Researcher: How can a small helical binder cover a surface where exposed hydrophobic side chains lie among charged ones? That is the problem posed by this site on large ribosomal subunit protein uL22, from the Terrabacteria group.

The target sequence is: MANRVRAVARYIRISPYKARLVCNLVKGMRAEEALDVLRFTPKKAARYVAKLIRSAMANAENNYGLSPADLYVVDIRADDGPRYKRVRFAARGRVRPILKRTTHLTVVLEERVSE

The starting 65-residue minibinder is: SKAEREVKELEAQREKLLRHLRRRYIREYGVKEGERVYEKAEKIVYALFAAEFKDAEDEEAAANQ

Folding the sequences together gives this model.
């Protein structure tokens, strides 16, 4: 049985650059270990990556009966999403446009049974 | 100053993460392989903690193109 579970989170309001660093930090780790590392990573991107990994683990357990302890982060990446305009109310009543970047996160978990 | 306090906080957070990673990799892979894996992770952690300023610069550079 091909025991891969994929999850995607789109339009996450974080920098793709920071998101890629977090992805690279946990790529290849056992999923539970990745979550533990992310708890010690005090960045917004780590929170979103952890949430996505937890979602994929839950899907793997609920939909395929896989043990969370046997899941590995075999792929995880951050892709550039669209930018969108926000307004900032500046002093003196002015409105200033700013561009906010978004990120699309993808994680693939795979069950590995090792001795 | 605020800047000095923020730098100290970031350095403390970075050091906590690095200690955690090193302990886990040595426990999981033994000293030799654990150190190899840790060295790779250490570079990523340093880049991550430095990235906030670089990220702001990259966003402004991209907006100017």
């Amino acid at each position: 049985m091909a025991n891969r579970v994929r999850a995607v989170a789109r339009y996450i309001r974080i920098s793709p650059y920071k998101a890629r660093l977090v992805c690279n930090l946990v790529k290849g780790m056992r999923a539970e270990e990745a979550l533990d590392v992310l708890r010690f990573t005090p960045k917004k991107a780590a929170r979103y990556v952890a949430k996505l990994i937890r979602s994929a683990m839950a899907n793997a357990e609920n939909n395929y009966g896989l043990s969370p302890a046997d899941l590995y982060v075999v792929d995880i990446r951050a892709d550039d999403g669209p930018r969108y305009k926000r307004v900032r109310f500046a002093a003196r009543g002015r409105v200033r446009p700013i561009l906010k970047r978004t990120t699309h996160l993808t994680v693939v978990l795979e069950e590995r049974v090792s001795e | 100053s605020k800047a000095e306090r923020e730098v100290k906080e970031l350095e403390a957070q970075r050091e906590k993460l690095l200690r955690h990673l090193r302990r886990r990799y040595i426990r999981e892979y033994g000293v030799k392989e654990g150190e190899r894996v840790y060295e790779k992770a250490e570079k990523i952690v340093y880049a991550l903690f430095a990235a906030e300023f670089k990220d702001a610069e990259d966003e402004e550079a991209a907006a100017n193109q």

Modeller: It has to bury the nonpolar parts while leaving the charges paired or in water. All structures and binding outcomes here are computed, with no experimental measurements behind them. Each round mutates the best binder so far, the reference, and is compared with it.

Researcher: Start with K16E. Binder K16, on the first helix, only grazes target F40.

Modeller: Predicted binding is unchanged, so the starting design remains the reference. E16 rests against target F40, but that closer contact apparently adds little.

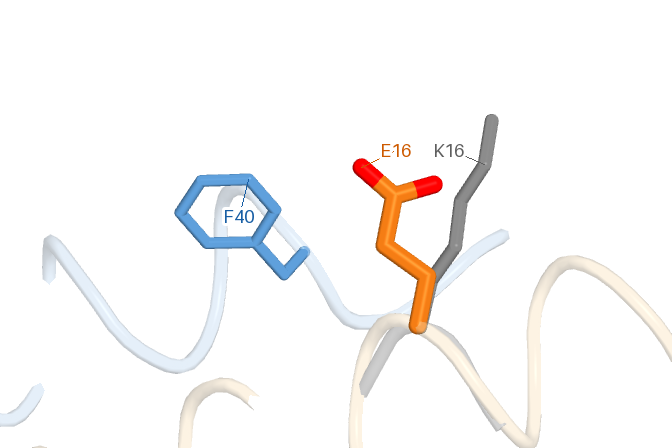
K16E beside target F40, with the old side chain gray, the new one orange and the target residue blue. In every panel, a dashed line is a polar contact in that particular model; the text counts only contacts that most of the models share.

Researcher: What about K54W, on the second helix? The lysine has no lasting contact with the target.

Modeller: It comes out level in the prediction and is not kept. The binder shifts its pose, yet the tryptophan finds no steady partner either.

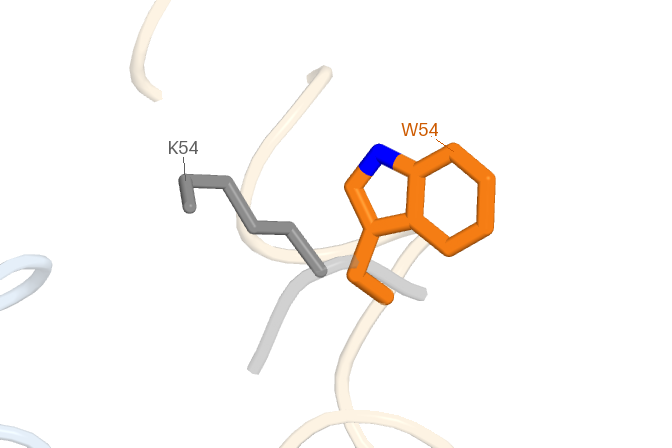
K54W, with the old binder laid onto the new pose.

Researcher: And K2E, at the start of the first helix, where the lysine is also free of the target?

Modeller: The calculation has no preference, and the reference stays. The glutamate is equally unengaged, probably too distant for the charge reversal to matter.

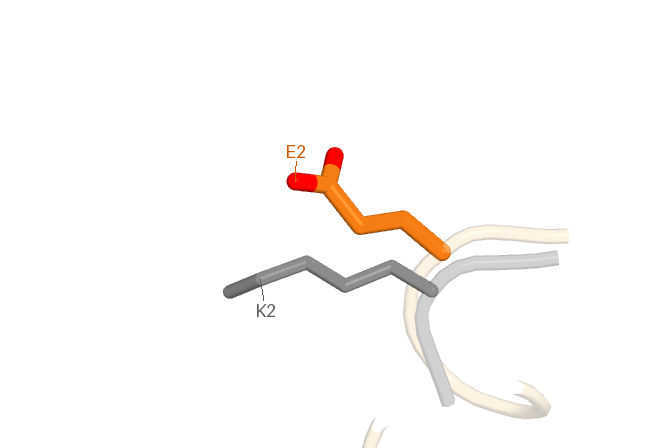
K2E, with no target residue near enough to draw.

Researcher: A51L enlarges a second-helix alanine that lies against target Y17 and K18. What happens?

Modeller: Predicted binding is about the same, so alanine stays. Leucine touches the same residues, while binder H20 loses its hydrogen bond to target D36. There seems to be room for bulk, but no net reward.

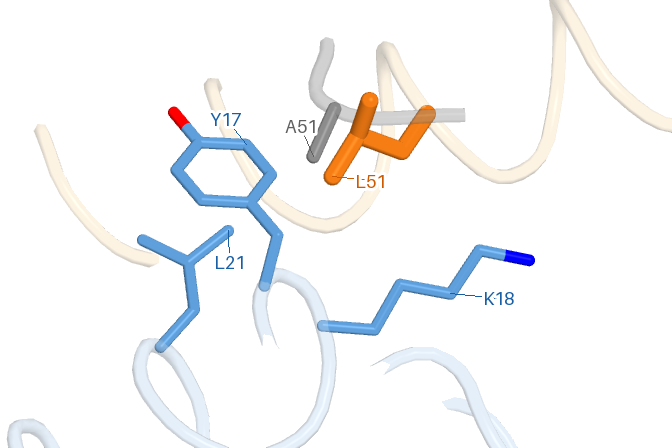
A51L with target Y17, K18 and L21.

Researcher: F53I changes a second-helix phenylalanine with no steady target contact. How does it fare?

Modeller: The modelled interface improves greatly, and this becomes the reference. I53 makes no steady contact either, but binder V45 now meets target L25, and binder Y25 leaves target M29. The smaller side chain may let the helices settle differently, though the contacts alone don't explain so large a gain.

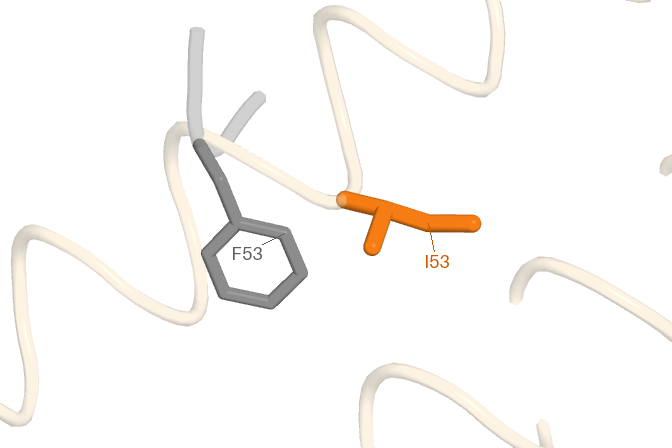
F53I, with the old binder laid onto the new pose.

Researcher: Take K16E+R24L+E28K+E57Y. On the binder's first helix, K16 now lies against target F40, R24 forms salt bridges with target E33 and D36, and E28 sits near the like charge of target E33. Binder E57, on the second helix, has no steady partner.

Modeller: The combination is predicted to stabilize the complex, and all four mutations enter the reference. K28 forms a salt bridge with target E33, while L24 just brushes target M29, E33 and V37. E16 keeps target F40, Y57 stays unengaged, and binder Y25 regains target M29. Turning repulsion into attraction at position 28 is a plausible cause, but this round doesn't isolate it.

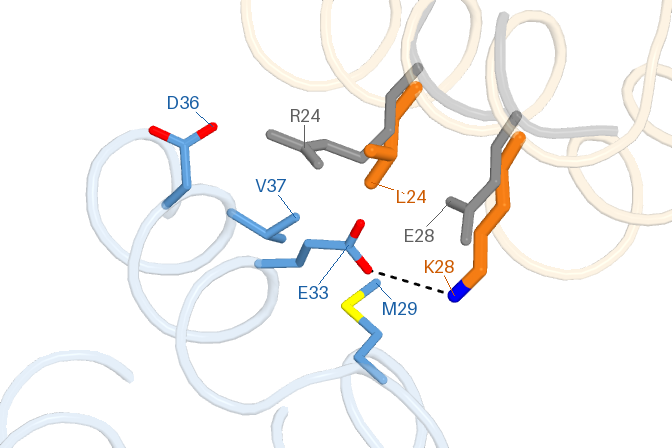
R24L+E28K with target M29, E33, D36 and V37.

Researcher: What of V45T+L48Y+E52V+D55N, all on the second helix? V45 touches target L25, and L48 sits against target K18, L21 and V22. E52 lies along target K18 and K43, and both E52 and D55 form salt bridges with that K18.

Modeller: It is strongly disfavored by the calculation and dropped. No reliable bound arrangement emerges, so there are no new contacts to describe. Disturbing the hydrophobic packing while removing both acids probably costs too much, though the blame can't be apportioned.

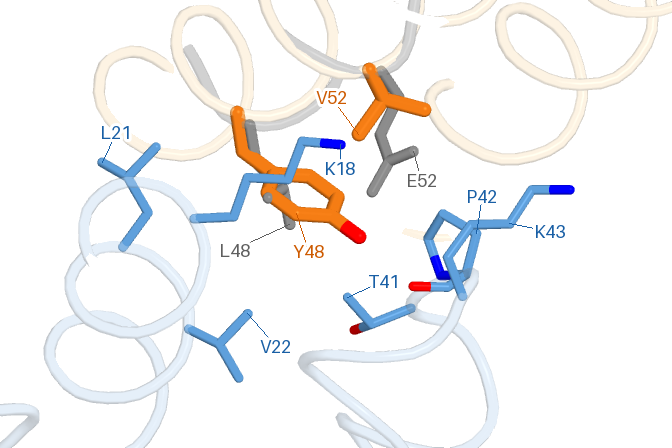
L48Y+E52V laid onto the earlier design's pose, with target K18, L21, V22, T41, P42 and K43.

Researcher: Q65E alters the binder's tail, where glutamine skims target R96. What follows?

Modeller: Predicted binding is unchanged, as is the reference. The glutamate holds no steady contact, perhaps because a chain end is too mobile to sustain an ion pair.

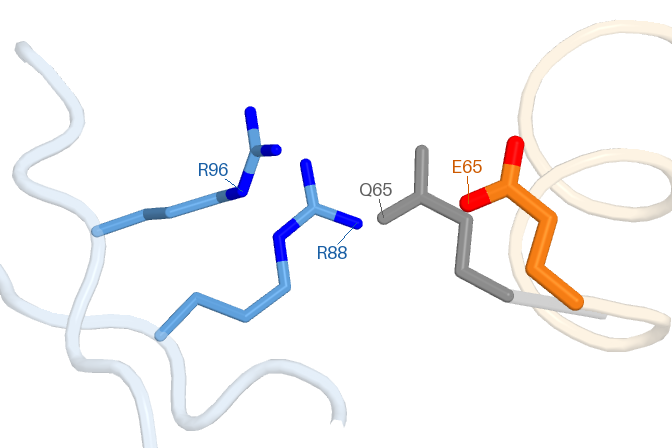
Q65E with target R88 and R96.

Researcher: Consider L21Q+K28N+I44H+A51Y, spanning both helices. Binder L21 touches target V37, K28 pairs with target E33, I44 covers target L21, N24 and L25, and A51 meets target Y17 and K18.

Modeller: The modelled interface deteriorates sharply, so the reference stands. Q21 and Y51 keep their neighbours, N28 hydrogen-bonds to target E33, and H44 loses target L21. Binder E16, H20 and A47 part from target F40, V37 and L21 respectively, while binder L48 and F49 reach target K43. Polar groups on hydrophobic surface and the lost salt bridge may both contribute.

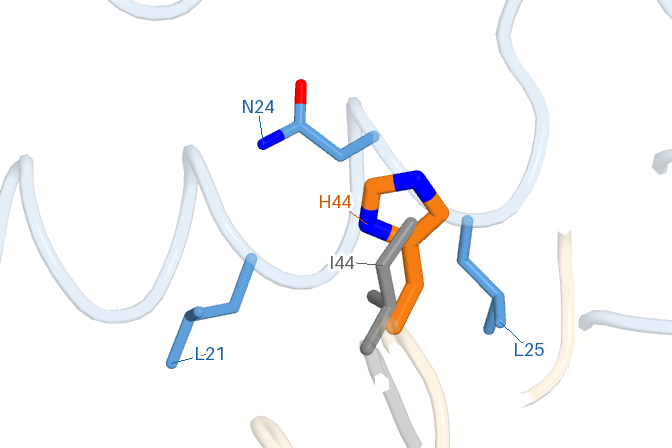
I44H with target L21, N24 and L25.

Researcher: And I44P alone, replacing that isoleucine over target L21, N24 and L25?

Modeller: It comes out far behind in the prediction and is set aside. Proline makes no steady target contact, and binder V45 loses target L25. The mutation likely both removes hydrophobic cover and distorts the helix, since proline cannot donate a backbone hydrogen bond.

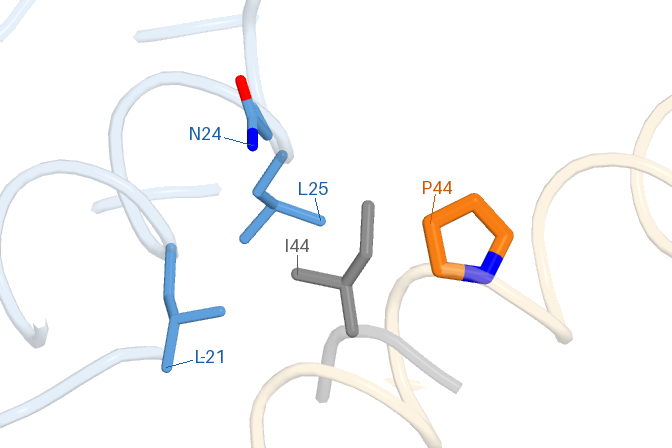
I44P with target L21, N24 and L25.

Researcher: How about E6D+L10F+L21E+Y25Q, along the first helix? Binder E6 has no steady partner, L10 grazes target K43, and binder L21 and Y25 rest on target V37 and M29 respectively.

Modeller: Predicted binding is greatly reduced, and none is kept. D6 and F10 hold no contact, E21 only skims target M29 and V37, and Q25 scarcely reaches that M29. Polar replacements plausibly undo the packing on this nonpolar patch, though no mutation is isolated.

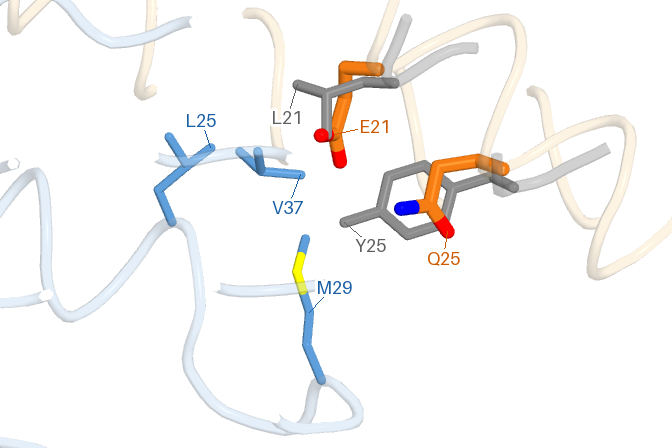
L21E+Y25Q with target L25, M29 and V37.

Researcher: What does D55Y do? The aspartate forms a salt bridge with target K18.

Modeller: It is predicted to destabilize the complex severely, so aspartate stays. Tyrosine finds no steady partner, and binder A51 and E52 also stop packing against target K18. The salt bridge may hold that lysine where its neighbours can reach it.

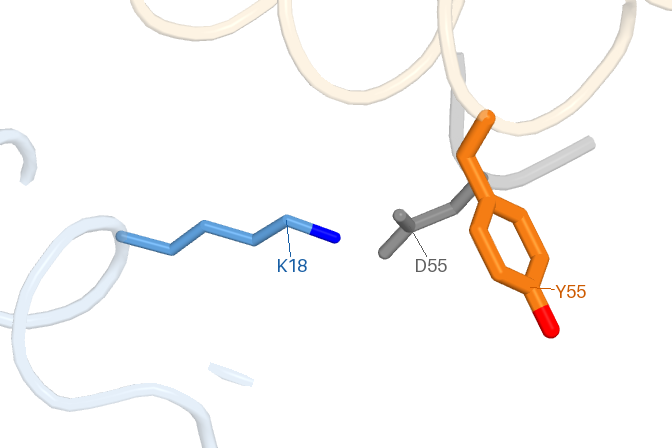
D55Y with target K18.

Researcher: And E52Q? The glutamate lies against target K18 and K43, pairing with the charge of K18.

Modeller: The calculation strongly disfavors it, and the reference holds. Glutamine touches only target P42. It gives up both the salt bridge and the packing on the lysines, apparently with too little in return.

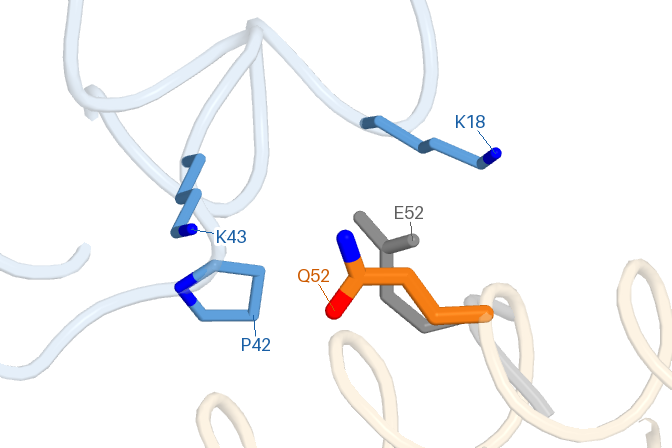
E52Q with target K18, P42 and K43.

Researcher: A62E sits late in the second helix, where alanine just reaches target R88. How does it compare?

Modeller: It ties with the reference in the prediction and is not adopted. E62 lies against target R88 and forms a salt bridge with it, while binder Y25 loses target M29. The changes may offset each other, or a peripheral ion pair may be worth little.

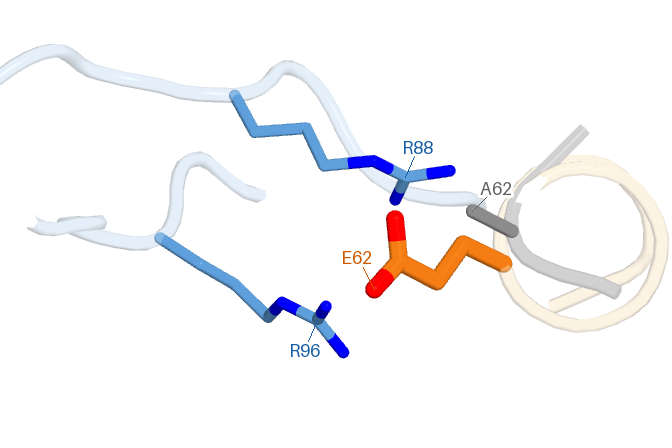
A62E with target R88 and R96.

Researcher: What about F49Y, whose second-helix phenylalanine rests on target P42?

Modeller: Predicted binding is essentially unchanged, so phenylalanine stays. Tyrosine moves to target K43, which also gains a hydrogen bond from binder Q13. Binder K28 settles against target E33 but nears the like charge of target R30. Binder E16 loses target F40, and binder H20 loses target D36 and V37. Gains and losses seem to cancel.

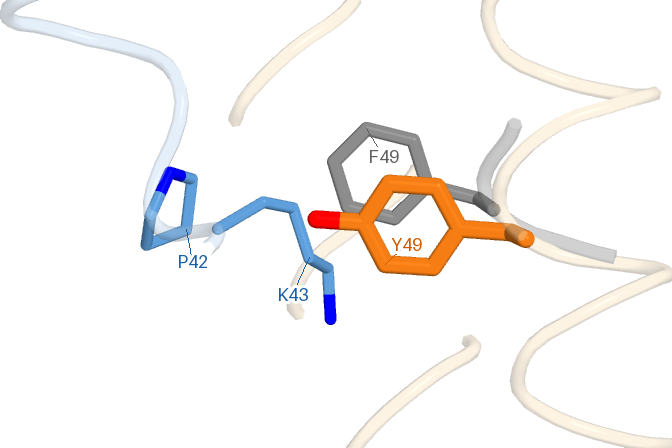
F49Y with target P42 and K43.

Researcher: And E52W, replacing the glutamate that pairs with target K18 and also touches target K43?

Modeller: It comes out ahead in the prediction and becomes the reference. The salt bridge is gone, but tryptophan spreads across target K18, T41, P42 and K43. Its broad ring probably repays the lost charge with packing that glutamine cannot supply, while binder D55 still pairs with target K18.

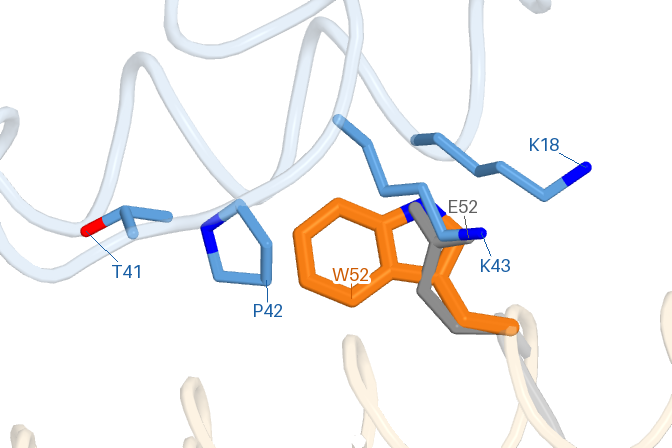
E52W with target K18, T41, P42 and K43.

Researcher: Which design is best overall?

Modeller: That one, carrying K16E+R24L+E28K+E52W+F53I+E57Y. Its predicted binding is greatly improved over the start, and its interface is modelled with confidence.

Its sequence is: SKAEREVKELEAQREELLRHLRRLYIRKYGVKEGERVYEKAEKIVYALFAAWIKDAYDEEAAANQ

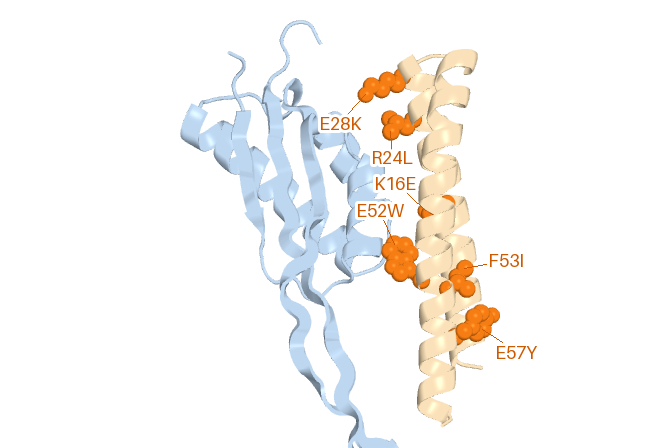
The whole final complex, with the target pale blue, the binder pale orange and side chains that differ from the start as orange spheres.

Researcher: So what does this target want from a binder?

Modeller: The predictions favor a hydrophobic centre flanked by matched charges. On the binder's second helix, nonpolar I44, V45, A47 and L48 cover the patch formed by target L21, V22 and L25. Binder F49 meets target P42, a large aromatic at binder position 52 spans target K18 and the T41 to K43 loop, and an acid at 55 pairs with that K18. Isoleucine is strongly preferred to phenylalanine at binder position 53, despite making no steady contact.

On the first helix, binder L17, H20 and L21 cover target V37, F40 and T41, with the histidine also hydrogen-bonding to target D36. A lysine at binder position 28 complements target E33, though it is favored only as part of a combination.

The predictions argue against proline at binder position 44, losing the acid at 55, removing the charge at 52 without adding packing, and combinations that make the hydrophobic centre polar. Extra charges near the binder's ends bring no predicted gain.